Substitutions in a minibinder against a Halobellus LUD domain-containing protein

The starting design was an 87-residue minibinder, modelled with one strand paired alongside a strand of its target, a LUD domain-containing protein from Halobellus, and one helix resting against the neighbouring helical surface. All structures and binding outcomes described here were computed, not measured.

Target sequence: MKTDSVDDFASSLSEAGGEYTRTTAREFETALSAAVELPAVGAPLGLDSVSLGGTDVQLPPTPRLLLEAETGVTRVHGGVIEHGSFVIRSDETGTEPVSLYPPKHVGVLRASDLHDDFDATASWLDGEFQSGRDSAVVATGASATADMGKIVDGVHGPQTVHAIILTDR

Starting design: RRFSDDDVDLEVKEDDDGVYYVLRPSGKPRLRERLVSLEADRSRFNILRLRFRSREGREITIIFADNGDRLPRIVLEMVAALLRLLD

A model of the two together, with the target as the first chain:
Amino acid sequence: MKTDSVDDFASSLSEAGGEYTRTTAREFETALSAAVELPAVGAPLGLDSVSLGGTDVQLPPTPRLLLEAETGVTRVHGGVIEHGSFVIRSDETGTEPVSLYPPKHVGVLRASDLHDDFDATASWLDGEFQSGRDSAVVATGASATADMGKIVDGVHGPQTVHAIILTDR
Amino acid sequence: RRFSDDDVDLEVKEDDDGVYYVLRPSGKPRLRERLVSLEADRSRFNILRLRFRSREGREITIIFADNGDRLPRIVLEMVAALLRLLD
């Protein structure tokens, strides 16, 4: 088990203003229900052991659902321990806009997807880019009240960020 | 405001029109050709789009989402890591 890595990631995420829940695949739906605020929209997680089917999270994401949702639920493909960052690969299922548009983002990641730092992350992304999609999101923490100042115009990224960490994966 | 790493410098500038970012590779000359652009998306989110060229010559996009005062350091460190990888 990678308890030390999960603890370090969670600490970094919290320092960046994010929230987290440690859970198992068996208890995932309970953790998800506690973390989401409805209405919720999602993109497929691409995981064998957990899914959004049968939950209150609506799929597929449509423009209307994205505008109306309080929570967007996505897979997070990598976590960066040093900074508490989410790394999210873009895909054709709407993962990118679901992660960015709603005021709350709930990201589902496996403990095995944690990377120590950006050097380890870059090495991993290089392999991902060689095999397919050429875009990724690096999202770090939640907006602070200072982000609502003069230098930030338009629609912000999520105000609240929550990691659901599958410790048994 | 200026942030530096071995291979890259990032300057955060502010003028009457807003805040913008200037990213300059400061390391080996061949790595400078990999960094295509860093652009703010002023119409939607406070989002920065980094475009760089992979080993295979393909254009890769990294989107950095606004997360308060960490954004310049996150950008600098991720860009520096990508440039070190390509060295």
């Amino acid at each position: 088990m990678k308890t030390d890595s999960v603890d370090d990631f969670a600490s970094s995420l919290s320092e960046a203003g994010g929230e987290y829940t440690r859970t198992t695949a068996r208890e995932f739906e309970t953790a998800l229900s506690a973390a989401v605020e409805l209405p919720a929209v999602g993109a497929p997680l691409g995981l064998d052991s957990v899914s959004l089917g049968g939950t209150d999270v609506q799929l597929p994401p449509t423009p209307r659902l994205l505008l109306e949702a309080e929570t967007g639920v996505t897979r997070v493909h990598g976590g960066v321990i040093e900074h508490g960052s989410f790394v999210i690969r873009s895909d054709e299922t709407g993962t990118e806009p679901v992660s960015l548009y709603p005021p709350k983002h709930v990201g589902v990641l496996r403990a095995s997807d944690l990377h120590d730092d950006f050097d380890a992350t870059a090495s991993w992304l290089d392999g991902e880019f060689q095999s397919g999609r050429d875009s990724a999101v690096v999202a770090t923490g939640a907006s602070a009240t200072a982000d609502m100042g003069k230098i930030v115009d338009g629609v912000h990224g999520p105000q609240t960020v929550h990691a659901i960490i599958l410790t048994d994966r | 405001r200026r942030f530096s790493d071995d291979d890259v410098d990032l300057e955060v500038k502010e003028d009457d029109d807003g805040v913008y970012y200037v990213l300059r590779p400061s390391g080996k000359p061949r790595l400078r050709e990999r960094l295509v652009s860093l652009e703010a998306d002023r119409s939607r989110f406070n989002i920065l789009r980094l475009r760089f060229r992979s080993r295979e010559g393909r254009e890769i996009t990294i989107i950095f989402a606004d997360n308060g005062d960490r954004l310049p350091r996150i950008v600098l460190e991720m860009v520096a890591a990508l440039l070190r990888l390509l060295d």

Binder Thr61, Ile63 and Ala65 formed backbone hydrogen bonds with target Asp134, Ala136 and Val138. On the binder helix, Ile74, Met78, Ala81, Leu82 and Leu85 covered a patch around target Phe118 and Ala122. Salt bridges joined binder Arg55 to target Asp126 and binder Arg84 to target Asp119, while a binder loop placed Phe45 against target Leu100 and Tyr101.

(1) The I60V/L86F variant was predicted to bind more tightly than the starting design. On the binder strand, the smaller Val60 kept the contacts of isoleucine with target Phe129 and Asp134. On the helix, Phe86 reached target Asp126, whereas leucine had made no consistent contact. The pose also shifted: binder Phe45 left target Leu100 and Tyr101, binder Arg49 gained a salt bridge to target Glu96, and binder Arg58 bonded to the backbone of target Arg133. The aromatic ring may have extended the helical interface, but neither substitution was tested alone. Both were carried forward as the working design.

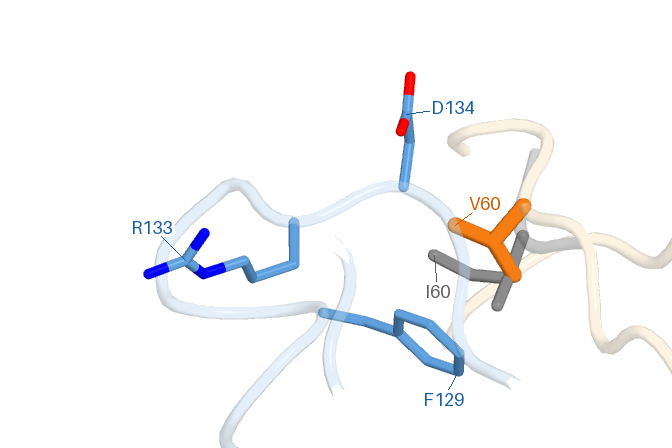
Binder substitution I60V beside target Phe129, Arg133 and Asp134, with the old side chain in gray, the new one in orange and target residues in blue. Each close-up shows one of several predicted models, with close polar atoms joined by dashes; a bond that most other predictions lack is treated as absent in the text.

(2) R44Q had essentially no effect on predicted binding. In the binder loop, Arg44 had hydrogen-bonded to the backbone of target Leu100, Tyr101 and His156. The shorter, neutral glutamine only lay against target Val155 and His156, and binder Asp66 lost its hydrogen bonds to target Thr140. These bonds therefore seemed to contribute little. The working design was unchanged.

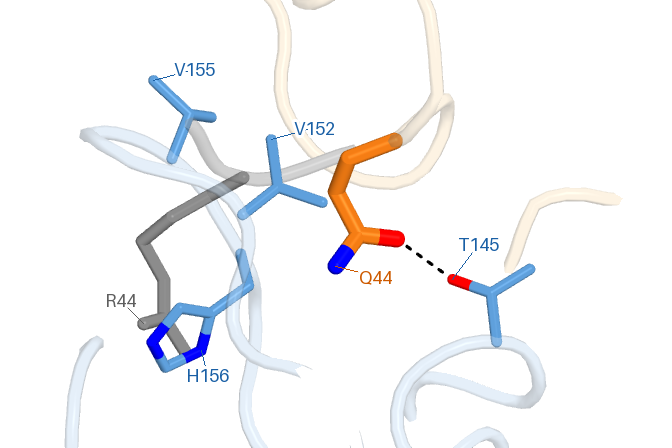
R44Q near target Val152, Val155 and His156, with the earlier binder superimposed on the new pose.

(3) When introduced together, I63T and N67D left modelled binding about the same. Thr63, β-branched like isoleucine and so suited to a strand, preserved the backbone pairing with target Ala136 and Val138 but no longer touched target Glu96. In the following binder loop, Asp67 lacked the backbone hydrogen bond that asparagine had made with target Thr140. Neither substitution was kept.

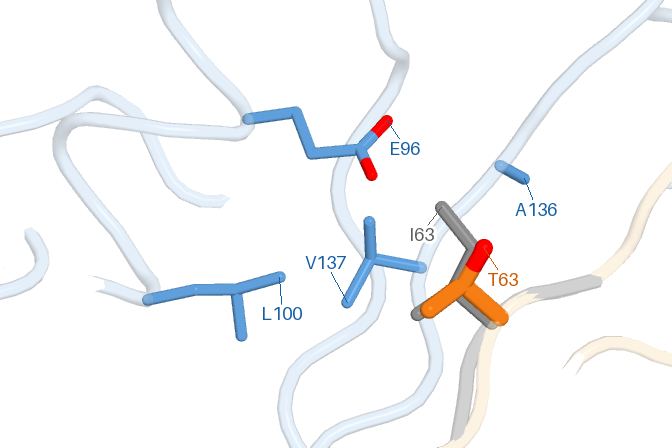
I63T with target Glu96, Leu100, Ala136 and Val137.

(4) In the presence of R44Q and I63T, predicted binding appeared unaffected. Binder Gln44 hydrogen-bonded to target Tyr101 in place of arginine's bonds to the target backbone, and binder Thr63 again held the strand pairing while losing contact with target Glu96. Both positions seemed tolerant of a smaller polar side chain, but the pair was not adopted.

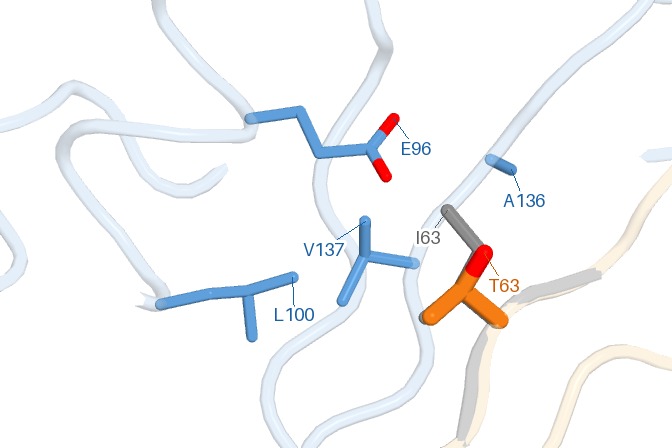
I63T beside target Glu96, Leu100, Ala136 and Val137.

(5) The variant with I63T alone and the working design were predicted to bind about equally. Threonine gave up the contact with target Glu96 but still met target Val137 and bonded to target Ala136 and Val138. This suggested that binder position 63 served more through its backbone than through hydrophobic bulk. Ile63 was retained.

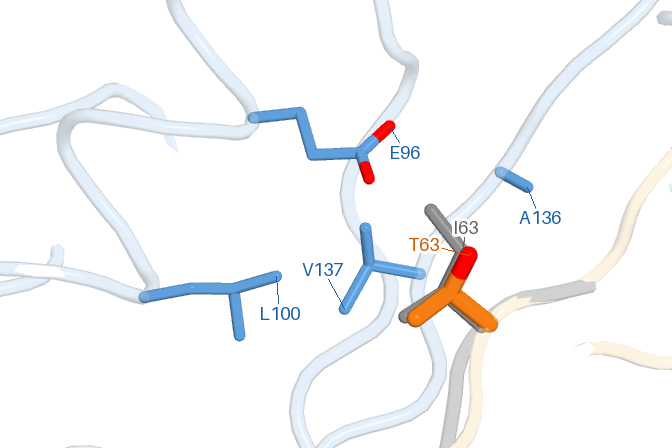
I63T and the surrounding target residues Glu96, Leu100, Ala136 and Val137.

(6) S43F with R44Q made no appreciable difference to computed binding. Binder Ser43 had only grazed the target, whereas Phe43 lay against target Val152. Binder Gln44 again lacked arginine's hydrogen bonds to the target backbone. The added hydrophobic contact between loops brought no evident net benefit, and the working design stood.

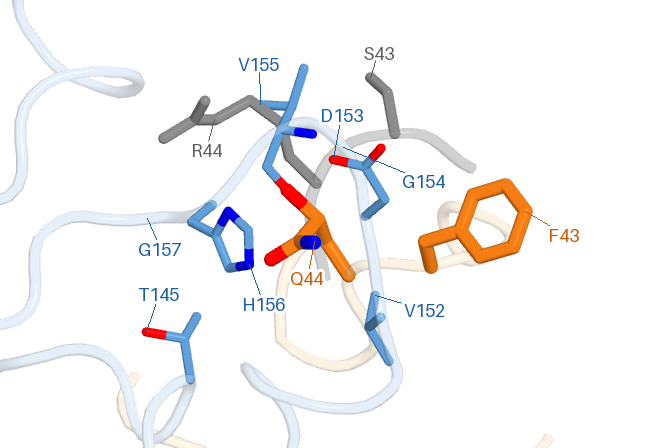
S43F and R44Q alongside the target stretch from Val152 to Gly157.

(7) When introduced into the same binder loop, F45Y left predicted binding much as it was. Phe45 had rested on target Ile151, while tyrosine, with its added hydroxyl, lay against target Val155 and His156. One loop contact had apparently been exchanged for others of similar value. Phe45 was kept.

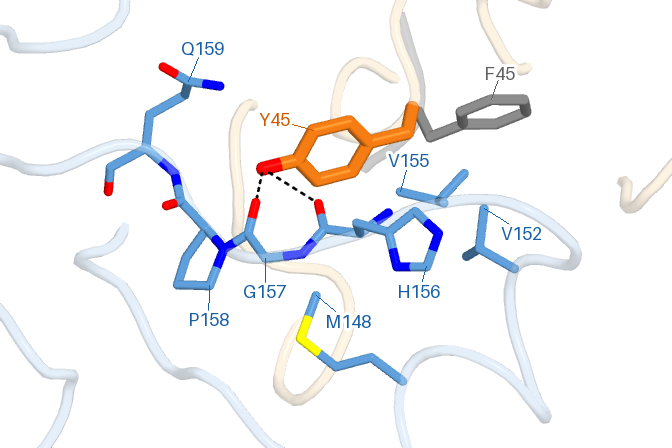
F45Y near target Val152, Val155, His156 and Gly157.

(8) In the presence of F64R and N67D, predicted binding appeared greatly diminished. Binder Phe64 had packed against target Val138, and binder Asn67 had bonded to the backbone of target Thr140. The variant could not be placed reliably on the target, so its contacts were unknown. Since N67D had been tolerated in variant 3, a charge at the hydrophobic strand position 64 was the likelier cause, although F64R was not tested alone. The pair was discarded.

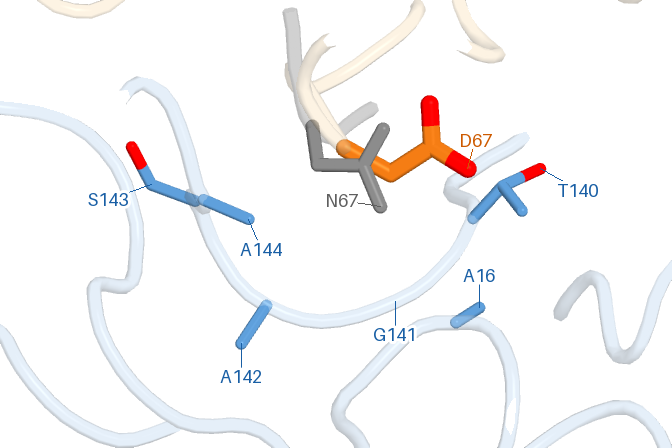
N67D near target Ala16, Thr140, Ser143 and Ala144.

(9) The F45L/T61L variant was expected to bind about as well as the working design. In the binder loop, Leu45 lost the contact with target Ile151 and found no lasting replacement. On the strand, Leu61 kept threonine's backbone bonds to target Asp134 and Ala136 and added a contact with target Ser135. The changes may have been minor or may have offset each other, and neither was carried forward.

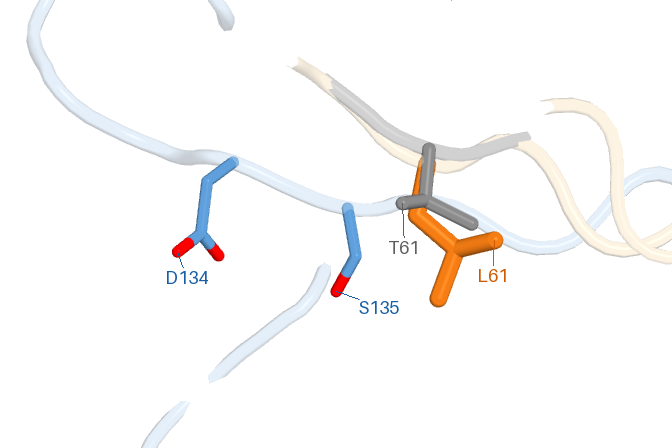
T61L beside target Asp134 and Ser135.

(10) R44S had little effect on modelled binding. The short serine only brushed target Val155, His156 and Gly157, without arginine's hydrogen bonds, and the salt bridge from binder Arg49 to target Glu96 disappeared. As with glutamine, this implied that a long cationic side chain was dispensable here. The working design kept Arg44.

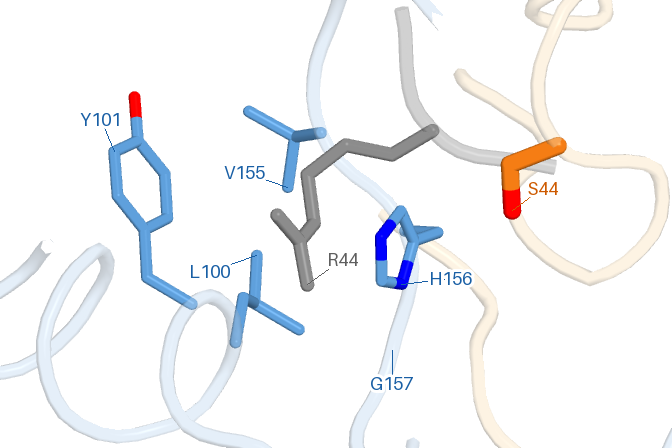
R44S with target Leu100, Tyr101, Val155 and His156.

(11) When introduced into the binder helix, L85A greatly improved predicted binding. Leucine had touched target Ala122 and Asp126, whereas alanine touched only Ala122. Meanwhile, the adjacent binder Phe86 gained a contact with target Phe129. Alanine favors helices, and its small size may have let this helix settle so that the two aromatic rings met. The gain came despite the loss of hydrogen bonds between binder Asp66 and target Thr140. This variant became the working design.

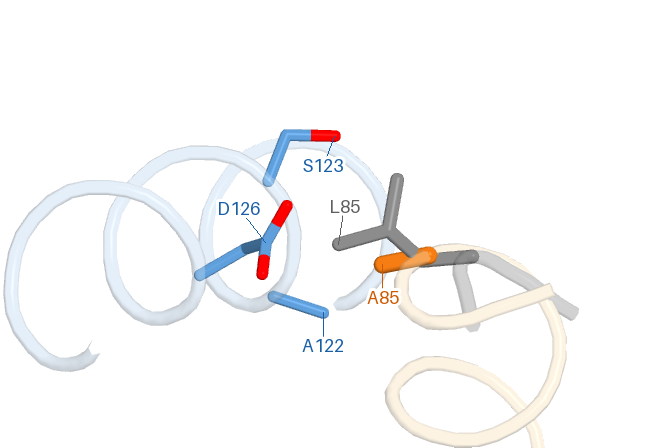
L85A facing target Ala122, Ser123 and Asp126.

(12) In the presence of S43F and A65F, computed binding appeared diminished. Binder position 43 scarcely reached target Val155 with either side chain. On the strand, Phe65 added contacts with target Gly157 and Pro158 but lost alanine's backbone bond to target Thr140. The bulky ring may have fitted poorly at the end of the paired strands, though its effect was not isolated. Neither substitution was kept.

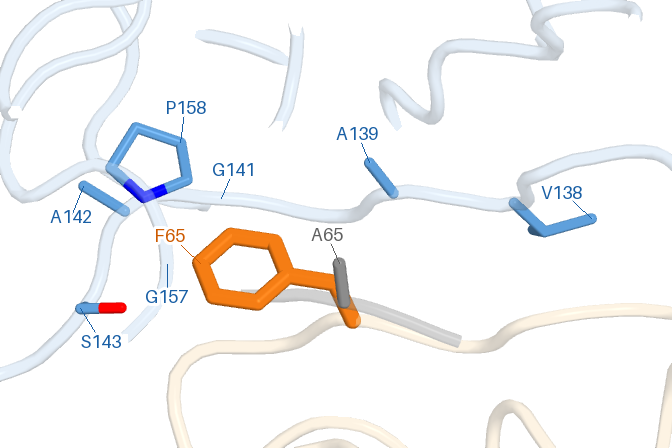
A65F among target Val138, Ala139, Gly157 and Pro158.

(13) The A65F/N67D variant was predicted to bind far more weakly than the working design. This time binder Phe65 kept the backbone pairing while reaching target Leu100, Gly157 and Pro158. Binder Asp67 hydrogen-bonded to target Ser143, where asparagine had made only glancing contacts nearby. Elsewhere, binder Ile63 left target Glu96, and binder Arg70 moved its hydrogen bond from the backbone of target Glu15 to that of Ala16. These contacts did not explain so large a decline, but Phe65 was common to this variant and the previous one, again suggesting that bulk there was unfavorable. The pair was rejected.

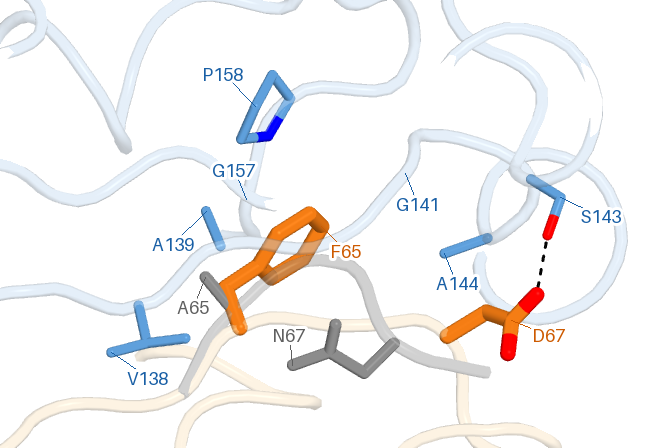
A65F and N67D near target Val138, Ala139, Ser143 and Pro158.

(14) R44Q, now in the design carrying Ala85, had no clear effect on predicted binding. Binder Arg44 had simply rested against target Tyr101. Glutamine kept that contact, added a hydrogen bond to the same residue and touched target Val155. The position again seemed permissive, and the working design was unchanged.

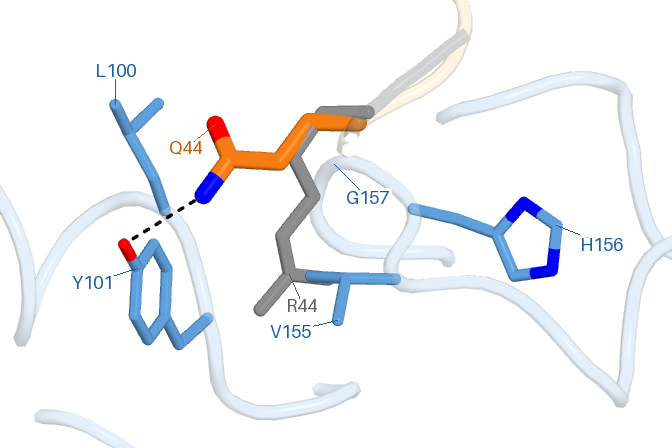
R44Q beside target Leu100, Tyr101 and Val155.

(15) When introduced together, E33A and R44Q severely impaired modelled binding. Binder position 33, in the first helix, had no consistent target contact as either glutamate or alanine. Binder Gln44 lost touch with target Tyr101, and binder Arg58 lost its bond to the backbone of target Arg133. Because R44Q alone had been neutral, the result implicated E33A, by itself or in combination. Glu33 may have supported the binder's own fold, but the contacts did not establish a cause. The pair was not adopted.

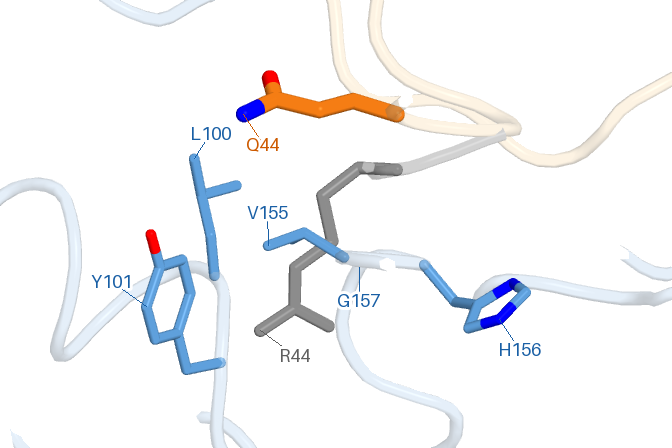
R44Q with target Leu100, Tyr101, Val155 and His156.

The best design overall was variant 11, which carried I60V, L86F and L85A. It was predicted to bind far better than the starting design, and its interface was modelled with confidence.

Final design: RRFSDDDVDLEVKEDDDGVYYVLRPSGKPRLRERLVSLEADRSRFNILRLRFRSREGREVTIIFADNGDRLPRIVLEMVAALLRAFD

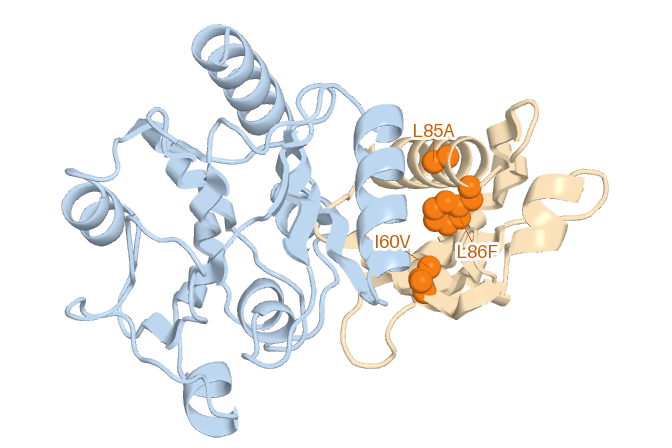
The whole final complex, with the target in pale blue, the binder in pale orange and side chains that differ from the start as orange spheres.

Taken together, the predictions favored a binder that held this target through a paired strand and a closely fitting helix. On the strand, binder positions 61, 63 and 65 supplied backbone bonds along target Asp134 to Thr140. Position 61 accepted threonine or leucine and position 63 isoleucine or threonine, while the best design kept hydrophobic Phe64 against target Val138 and a small alanine at 65. On the helix, the favored arrangement placed nonpolar side chains at 74, 78, 81 and 82 over target Phe118 and Ala122, followed by a small Ala85 and an aromatic Phe86 reaching target Phe129. Binder Arg55 and Arg84 complemented target Asp126 and Asp119, although neither was varied. Substitutions in the binder loop at 43 to 45 offered no predicted gain. The changes to avoid, each inferred from paired substitutions, were a charge at binder position 64, a bulky ring at 65 and the removal of binder Glu33, even though it lay outside the interface.